# Side-chain changes in a nanobody against a Sneathiella DUF3253 protein

The target is a DUF3253 domain-containing protein from Sneathiella.

Target sequence: MTDARNKSDDEATSPAEEDPVIGYILRAVSSGKDVAPQEIAAAIAADRAKPTAPEDIWRKYMTAVRQQAIHLARQDKLLIIRKGEVADPNDFKGLYKLRKVSSD

Starting nanobody, numbered sequentially along the chain: EVQLVESGGGVVQPGGSLRLSCAASGFTLDDYIMYWYRQAAGIERELIASIFSSGVALYVKSVKGRFTISRDNSENTMYLQMNSLRAEDTGLYYCATELMEDSPEPGEKHWGQGTLVTVSS

Modelled complex:
């Protein structure tokens, strides 16, 4: 008789709550290469920008990419890389790249 | 010193094709966004295509489907394949770069000298 506990764990992660930017980040890093956030912003713009959008529309996604990269790194789902070293997601500045987390 | 050198411009008939090259020196392309701009007489220089290190490319409406931007990071070179050329494509074509920085402002661009494309019968 543990129906409530089993049911509550069935939907522990809701797809409706995930920001689509997370998907772009995780796909971009899936190759194993370090990826600059501008690359992810560009991928979003390539998929979602209207033909009439300004030529620099990709820049509007940069804040969202940074916010979701920090979010993922705090959950140990992504590495933030500065000058080849893993950076603290709570305290980093300057140029950074993103790297997938290696798993067994 | 950062340098960009365009080549491949010339005179071509309407409907023809040209392939432009932009050779970079003094830096590696890995951390840079690369651009093609063009400027017709009496008109502002306009961005026409961008390409990121991943190969993701963005185009303005007037060239989409006709022009293809590409880059070869191992050769430190960017290309613009221009097909189905029209008279309004005539102009001076510039390559430019921008370092991918985490900054709210666009980075300073480095510019080439330009290569002339003339589309006329």
């Amino acid at each position: 008789m543990t129906d409530a506990r089993n049911k509550s764990d069935d939907e522990a992660t809701s797809p409706a709550e995930e920001d689509p930017v997370i998907g772009y980040i995780l796909r971009a890093v899936s190759s194993g290469k370090d990826v600059a956030p501008q690359e992810i912003a560009a991928a979003i713009a390539a998929d979602r920008a209207k033909p009439t959008a300004p030529e620099d529309i990709w820049r509007k996604y940069m804040t969202a990419v940074r916010q979701q990269a920090i979010h993922l790194a705090r959950q140990d789902k992504l590495l933030i890389i500065r000058k080849g070293e893993v950076a603290d997601p709570n305290d980093f500045k300057g140029l950074y790249k993103l790297r997938k987390v290696s798993s067994d | 010193e950062v340098q960009l050198v365009e080549s491949g411009g010339g005179v071509v008939q309407p409907g023809g094709s040209l392939r432009l090259s932009c050779a970079a020196s003094g830096f590696t392309l890995d951390d840079y966004i690369m651009y093609w701009y063009r400027q017709a007489a009496g008109i502002e220089r306009e961005l026409i295509a961008s390409i990121f290190s991943s190969g993701v490319a963005l185009y303005v409406k007037s060239v989409k489907g006709r022009f293809t931007i590409s880059r070869d990071n191992s050769e430190n070179t960017m290309y613009l394949q221009m097909n189905s050329l029209r008279a309004e494509d005539t102009g001076l074509y510039y390559c430019a770069t921008e370092l991918m920085e985490d900054s709210p402002e666009p980075g300073e661009k480095h510019w080439g000298q330009g290569t002339l494309v003339t589309v006329s019968s």

All structures and binding outcomes here are computed predictions, untested by experiment.

## 1. S53→F/L58→K/D102→R

It would seem that S53→F/L58→K/D102→R leaves predicted affinity far lower, so the starting nanobody remains the working design. Binder L58 rests on target A45, A46 and W58, D102 pairs with target R66, and the S53 backbone hydrogen-bonds to target E39. The variant has no reliable pose. Both new positive charges look ill suited, though no substitution is isolated.

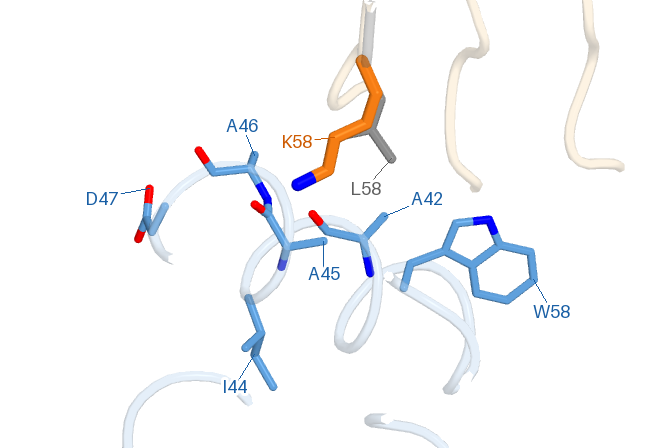
L58→K is overlaid on the earlier pose near target A45, A46 and W58, with the old side chain gray, the new orange and the target blue. Throughout, dashed lines are the polar contacts of just the one model drawn; only those that persist from model to model count as bonds in the text.

## 2. F52→N

F52→N leaves the binder's modelled hold far looser than the working design's. In CDR2, F52 lies against target Q38, E39, A42 and W58. With asparagine, no convincing complex forms, presumably because a small polar amide cannot replace the ring's broad nonpolar face.

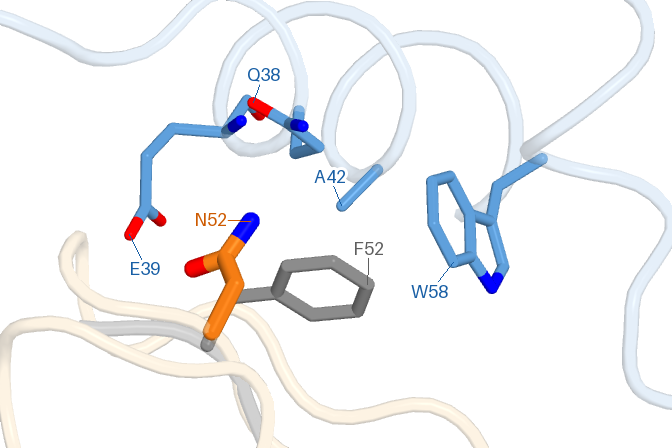
F52→N is overlaid on the earlier pose among target Q38, E39, A42 and W58.

## 3. I33→V/M100→L/E101→T

Applied to the working design, I33→V/M100→L/E101→T is predicted to be roughly binding-neutral and is not kept. Valine loses I33's contact with target W58, and leucine reaches only target Q38, where methionine also covers A36 and E39. Threonine preserves the backbone hydrogen bond to Q38. Binder D102 gains packing and a hydrogen bond with target G94, perhaps offsetting the losses.

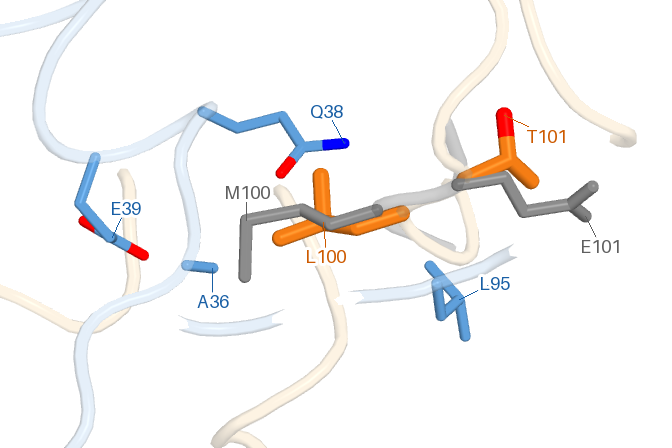
M100→L/E101→T is shown with target A36, Q38, E39 and L95.

## 4. M100→R

M100→R would seem to leave computed affinity much lower. The CDR3 methionine spans target A36, Q38 and E39, whereas the arginine variant cannot be placed reliably. Despite the nearby glutamate, this spot appears to prefer nonpolar packing to a bulky charge.

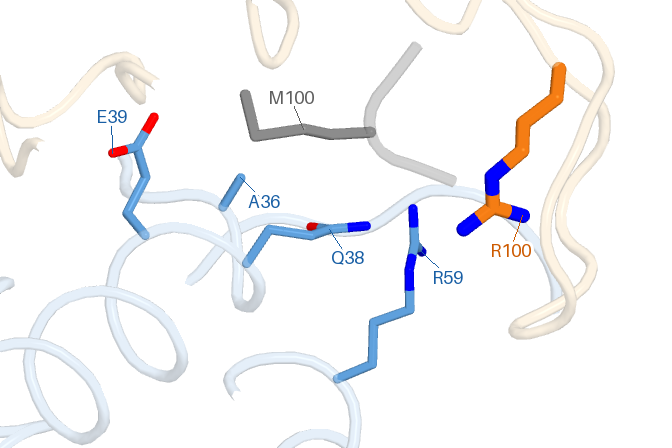
M100→R is overlaid on the earlier pose beside target A36, Q38, E39 and R59.

## 5. F52→L

F52→L leaves the predicted grip on the target far looser. Leucine is still hydrophobic, yet gives no dependable pose to replace the ring's fit against target Q38, E39, A42 and W58. Size or flatness probably matters too.

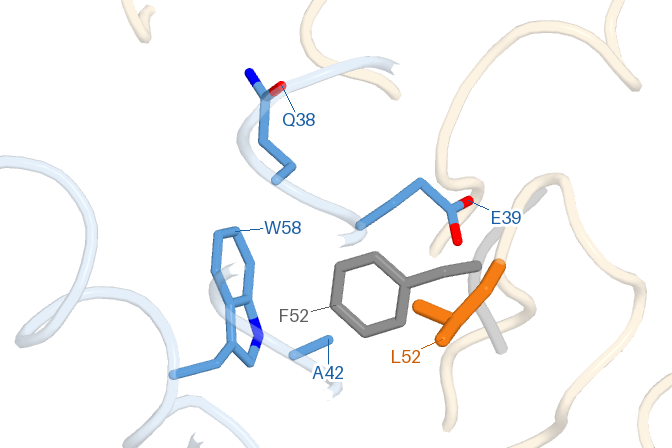
F52→L is shown among target Q38, E39, A42 and W58.

## 6. F52→R

In the working design, F52→R strongly disfavors modelled binding. Arginine could in principle stack on target W58 or pair with E39, both neighbours of the phenyl ring, but no credible pose emerges. The cost of partly burying a charge may outweigh either benefit.

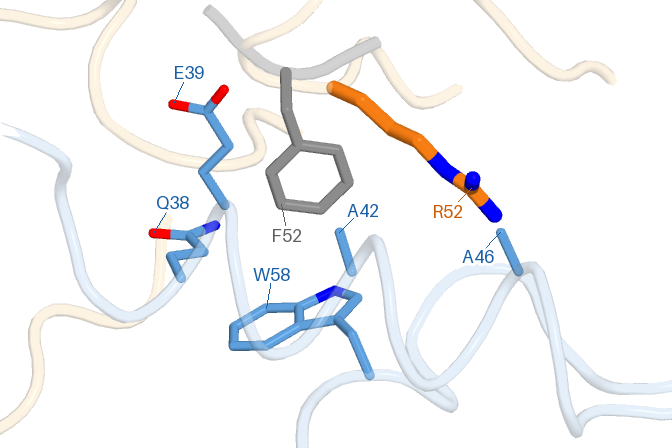
F52→R is shown with target Q38, E39, A42 and W58.

## 7. A57→T/L58→G/M100→L

It would seem that A57→T/L58→G/M100→L leaves expected affinity far lower, with the pose unresolved. Binder A57 has no steady contact, and M100→L is tolerated in variant 3. Suspicion therefore falls, without proof, on glycine, which removes the side chain covering target A45, A46 and W58.

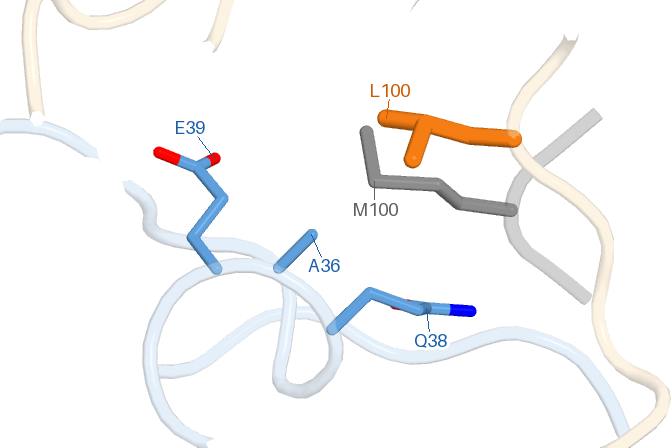
M100→L is shown beside target A36, Q38 and E39.

## 8. F52→V

F52→V leaves the computed hold much looser than the working design's, and the binder's placement uncertain. Short, branched valine probably cannot bridge target Q38, E39, A42 and W58 as phenylalanine does, which agrees with the leucine result.

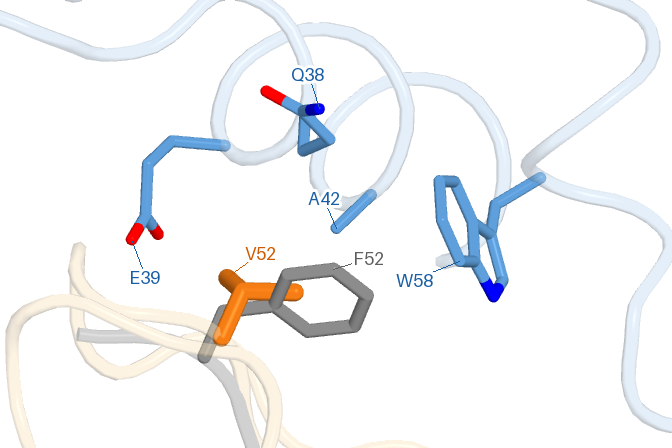
F52→V is overlaid on the earlier pose among target Q38, E39, A42 and W58.

## 9. S54→D/A57→T/L99→P

Applied to the working design, S54→D/A57→T/L99→P heavily disfavors predicted binding and yields no trustworthy pose. Binder A57 and L99 lack steady contacts, but S54 hydrogen-bonds to target E39 through both backbone and side chain. Aspartate would set one carboxylate against another, a plausible cause that is not tested alone.

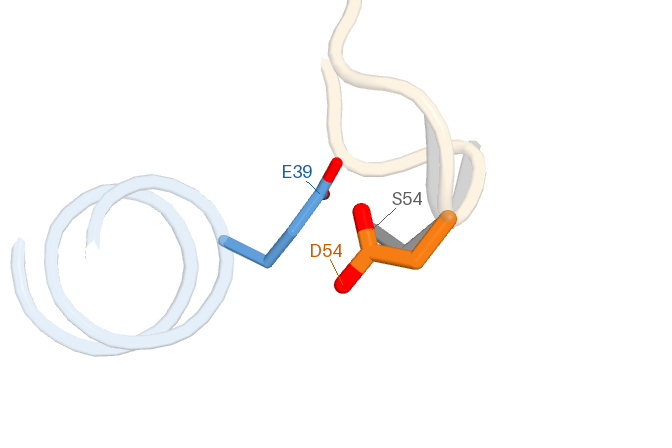
S54→D is overlaid on the earlier pose beside target E39.

## 10. V56→M/M100→K/P106→Q

V56→M/M100→K/P106→Q appears to leave modelled affinity far lower. The original residues all make packing contacts: V56 with target A42, M100 with target A36, Q38 and E39, and P106 with target R59. No reliable pose shows what replaces them. Lysine may share arginine's difficulty at position 100, although the other substitutions could contribute.

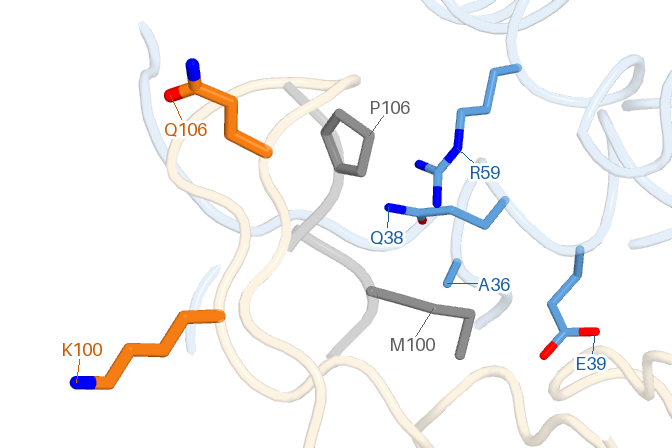
M100→K/P106→Q is overlaid on the earlier pose near target A36, Q38, E39 and R59.

## 11. V56→I

V56→I leaves the binder's predicted hold tighter, and this variant becomes the working design. Valine in CDR2 touches target A42, while isoleucine reaches both A42 and A43. One extra carbon seems to cover more of the helix's nonpolar surface while preserving valine's branching.

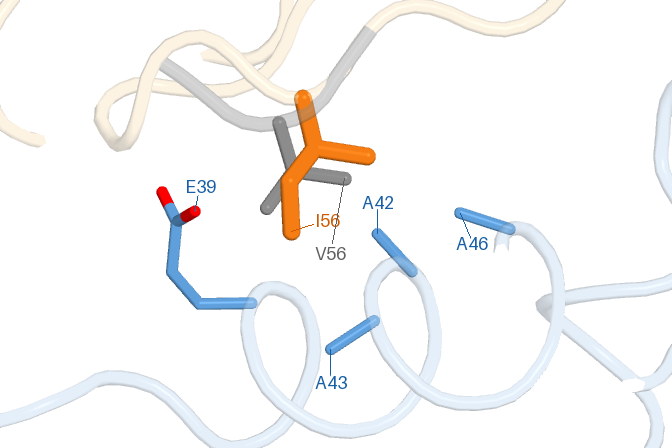
V56→I is shown against target E39, A42, A43 and A46.

## 12. S54→D/M100→N/E101→T

In the new working design, S54→D/M100→N/E101→T is expected to disfavor binding sharply, and no clear pose results. Binder E101 contacts target Q38 and L95, but threonine is tolerated there in variant 3. Likelier causes are aspartate repelling target E39, S54's hydrogen-bond partner, and asparagine giving up methionine's packing.

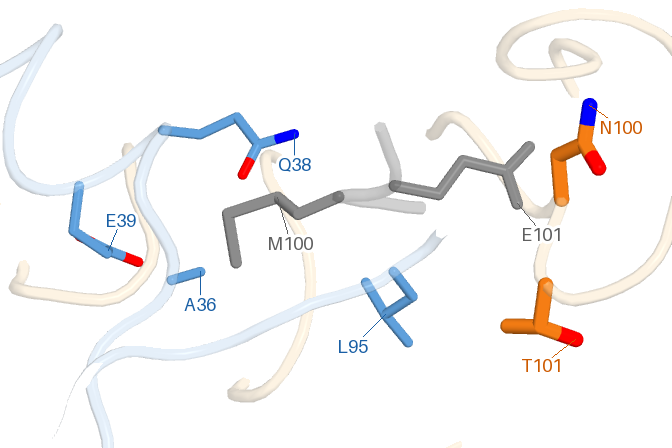
M100→N/E101→T is overlaid on the earlier pose near target A36, Q38, E39 and L95.

## 13. Y35→Q/L99→P/E101→Y

It would seem that Y35→Q/L99→P/E101→Y leaves predicted affinity far higher, and all three substitutions join the working design. In CDR3, E101 offers a backbone hydrogen bond to target Q38 and a contact with L95. Tyrosine instead lies against target R82, Y96 and K97 and hydrogen-bonds to the backbone of K83 and G84, a setting that suits a ring with a polar tip.

Binder Q35, in CDR1, only grazes target R59, where Y35 brushes W58 as well. P99 gains glancing contacts with target Q38 and L95 and may stiffen CDR3. Elsewhere, target E55 gains a hydrogen bond from binder S50 and packing from L58 while losing V60, and binder D102 meets target K83. Tyrosine makes the most visible difference, but the gain belongs to the set.

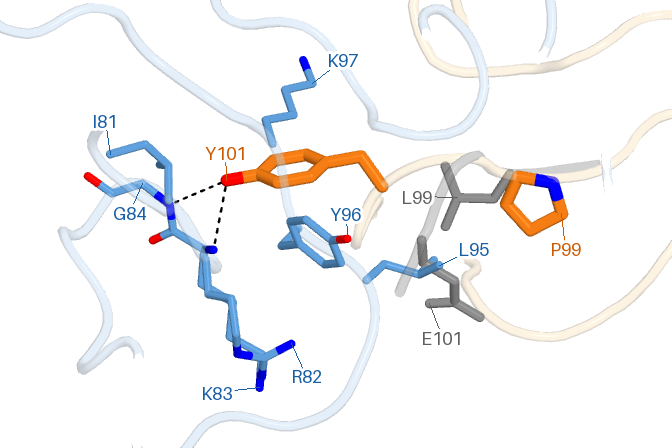
E101→Y/L99→P is shown near target R82, K83, G84, Y96 and K97, with the old binder overlaid on the new pose.

## 14. Y101→G

Y101→G leaves the modelled hold looser, so tyrosine stays. Glycine returns to the backbone hydrogen bond with target Q38 and forfeits the tyrosine's packing and bonds, while binder D102 trades target K83 for a salt bridge with K97. This single substitution supports a contribution from the tyrosine side chain itself.

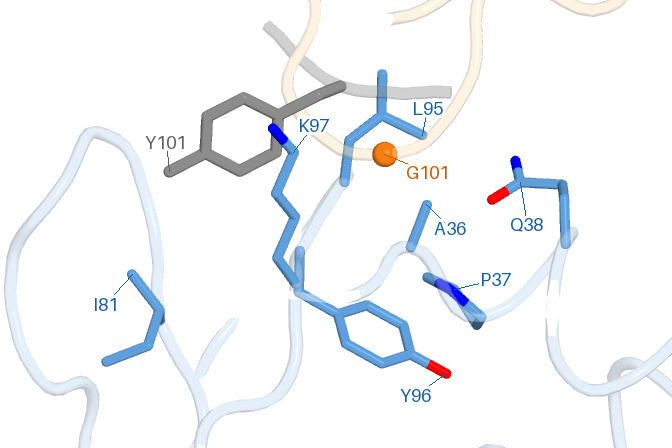
Y101→G is shown with target Q38, L95, Y96 and K97.

## 15. S50→A/E98→A/D102→L

Applied to the working design, S50→A/E98→A/D102→L strongly disfavors computed binding. It removes the hydroxyl that bonds to target E55 and the carboxylates that pair with target R59 and R82. The pose becomes uncertain, suggesting that these polar links matter collectively, though their shares are unknown.

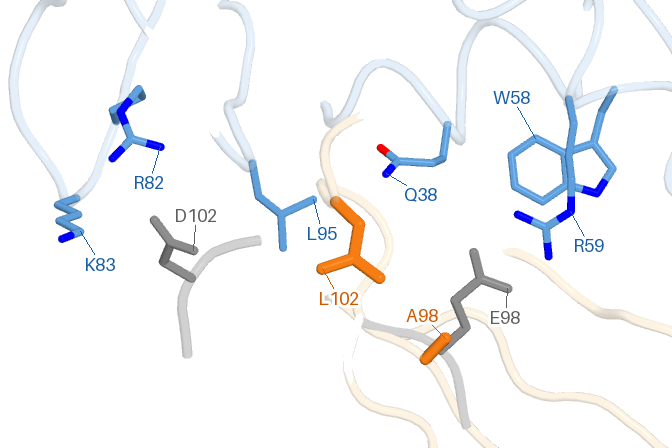
D102→L/E98→A is overlaid on the earlier pose near target R59, R82 and K83.

## 16. F52→R

F52→R would again seem to leave predicted affinity far lower, with no settled pose. Binder F52 still sits on target Q38, E39, A42 and W58 in the working design, and the contacts gained elsewhere apparently cannot make up for its loss.

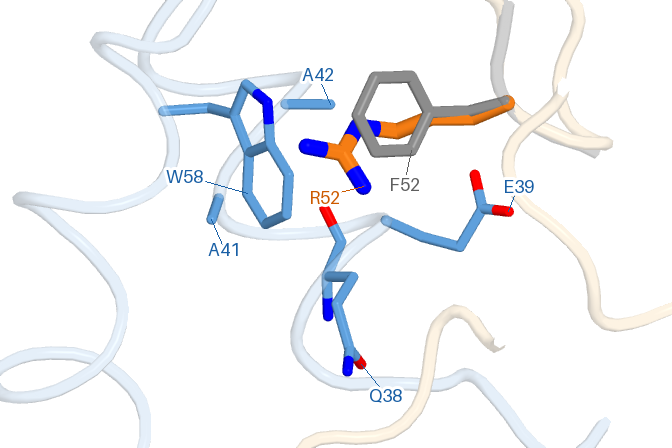
F52→R is overlaid on the earlier pose among target Q38, E39, A42 and W58.

## 17. I33→T/S54→T/Y101→L

I33→T/S54→T/Y101→L leaves the expected grip much looser. Threonine adds polarity where binder I33 meets target Q38 and W58, and a methyl where S54 bonds to target E39. Leucine lacks the hydroxyl tyrosine can offer the target's K83 and G84 backbone. Without a reliable pose, any of these could be responsible.

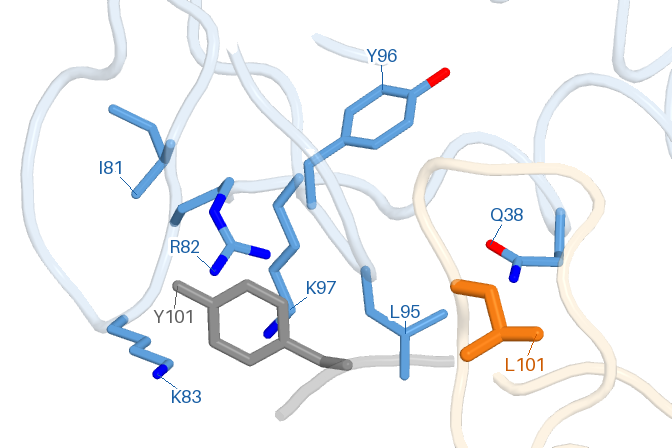
Y101→L is overlaid on the earlier pose near target R82, K83, Y96 and K97.

## 18. I56→F/Y101→T/E108→P

In the working design, I56→F/Y101→T/E108→P greatly disfavors modelled binding and leaves the complex ill defined. Threonine is probably too short for tyrosine's site at target R82, Y96 and K97, and phenylalanine may crowd target A42 and A43. Binder E108 has no steady contact, though proline could reshape CDR3.

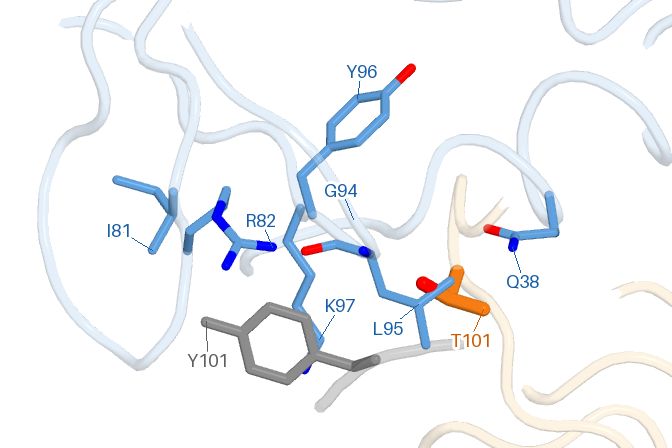
Y101→T is overlaid on the earlier pose near target R82, Y96 and K97.

## 19. Q35→Y/I56→F/M100→L

It would seem that Q35→Y/I56→F/M100→L leaves computed affinity far lower. Y35 only skims target W58 and R59, F56 keeps target A42 and A43, and L100 retains Q38 alone of methionine's partners. The pose shifts, however: binder S50 and L58 lose target E55, and Y101 loses target R82 while gaining a backbone hydrogen bond to Q38. Added bulk may displace the binder, but no single substitution can be blamed.

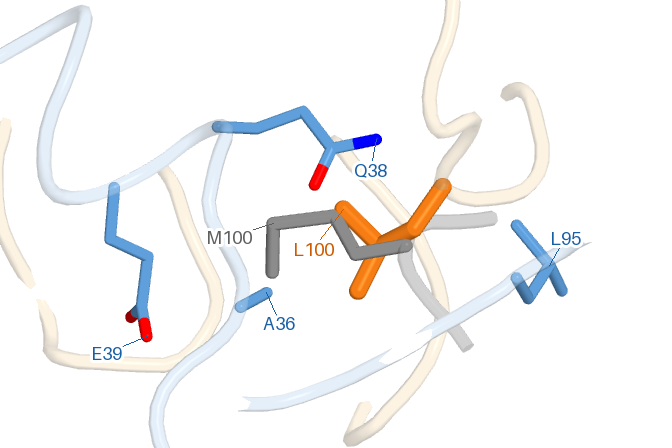
M100→L is shown beside target A36, Q38, E39 and L95.

## The final design and what the target favors

The best design is variant 13, which carries Y35→Q/V56→I/L99→P/E101→Y and is predicted to bind far better than the start.

Final sequence: EVQLVESGGGVVQPGGSLRLSCAASGFTLDDYIMQWYRQAAGIERELIASIFSSGIALYVKSVKGRFTISRDNSENTMYLQMNSLRAEDTGLYYCATEPMYDSPEPGEKHWGQGTLVTVSS

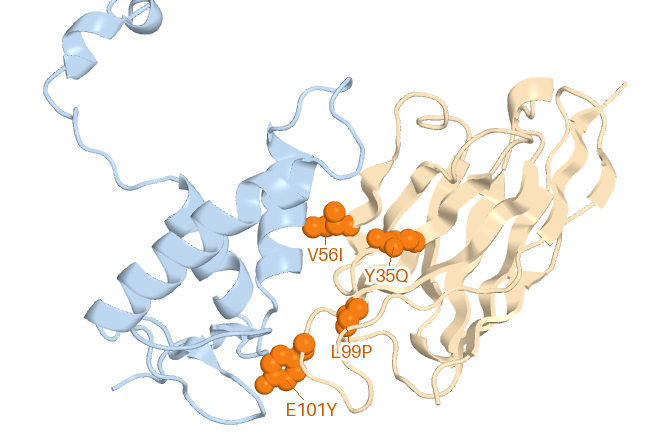
The final complex shows the target in pale blue and the binder in pale orange, with side chains changed from the start as orange spheres.

The predictions favor a binder built around F52, whose ring covers target Q38, E39, A42 and W58. Around it they favor nonpolar side chains: I56 on target A42 and A43, L58 on target A46, E55 and W58, and M100 along target A36, Q38 and E39. Tyrosine at 101, carried with Q35 and P99, extends the interface to target R82, K83, G84, Y96 and K97.

The favored polar contacts are small hydroxyls facing the target's acids, with S53 and S54 at E39 and S50 at E55, and carboxylates facing its bases, with D31 at K97, E98 at R59 and D102 at R82.

The predictions argue most directly against smaller or charged replacements for F52, arginine at 100 and glycine at 101. Less certainly, since the evidence comes from combined substitutions, they discourage aspartate at 54, phenylalanine at 56, lysine or glycine at 58, and removing the acids at 98 and 102.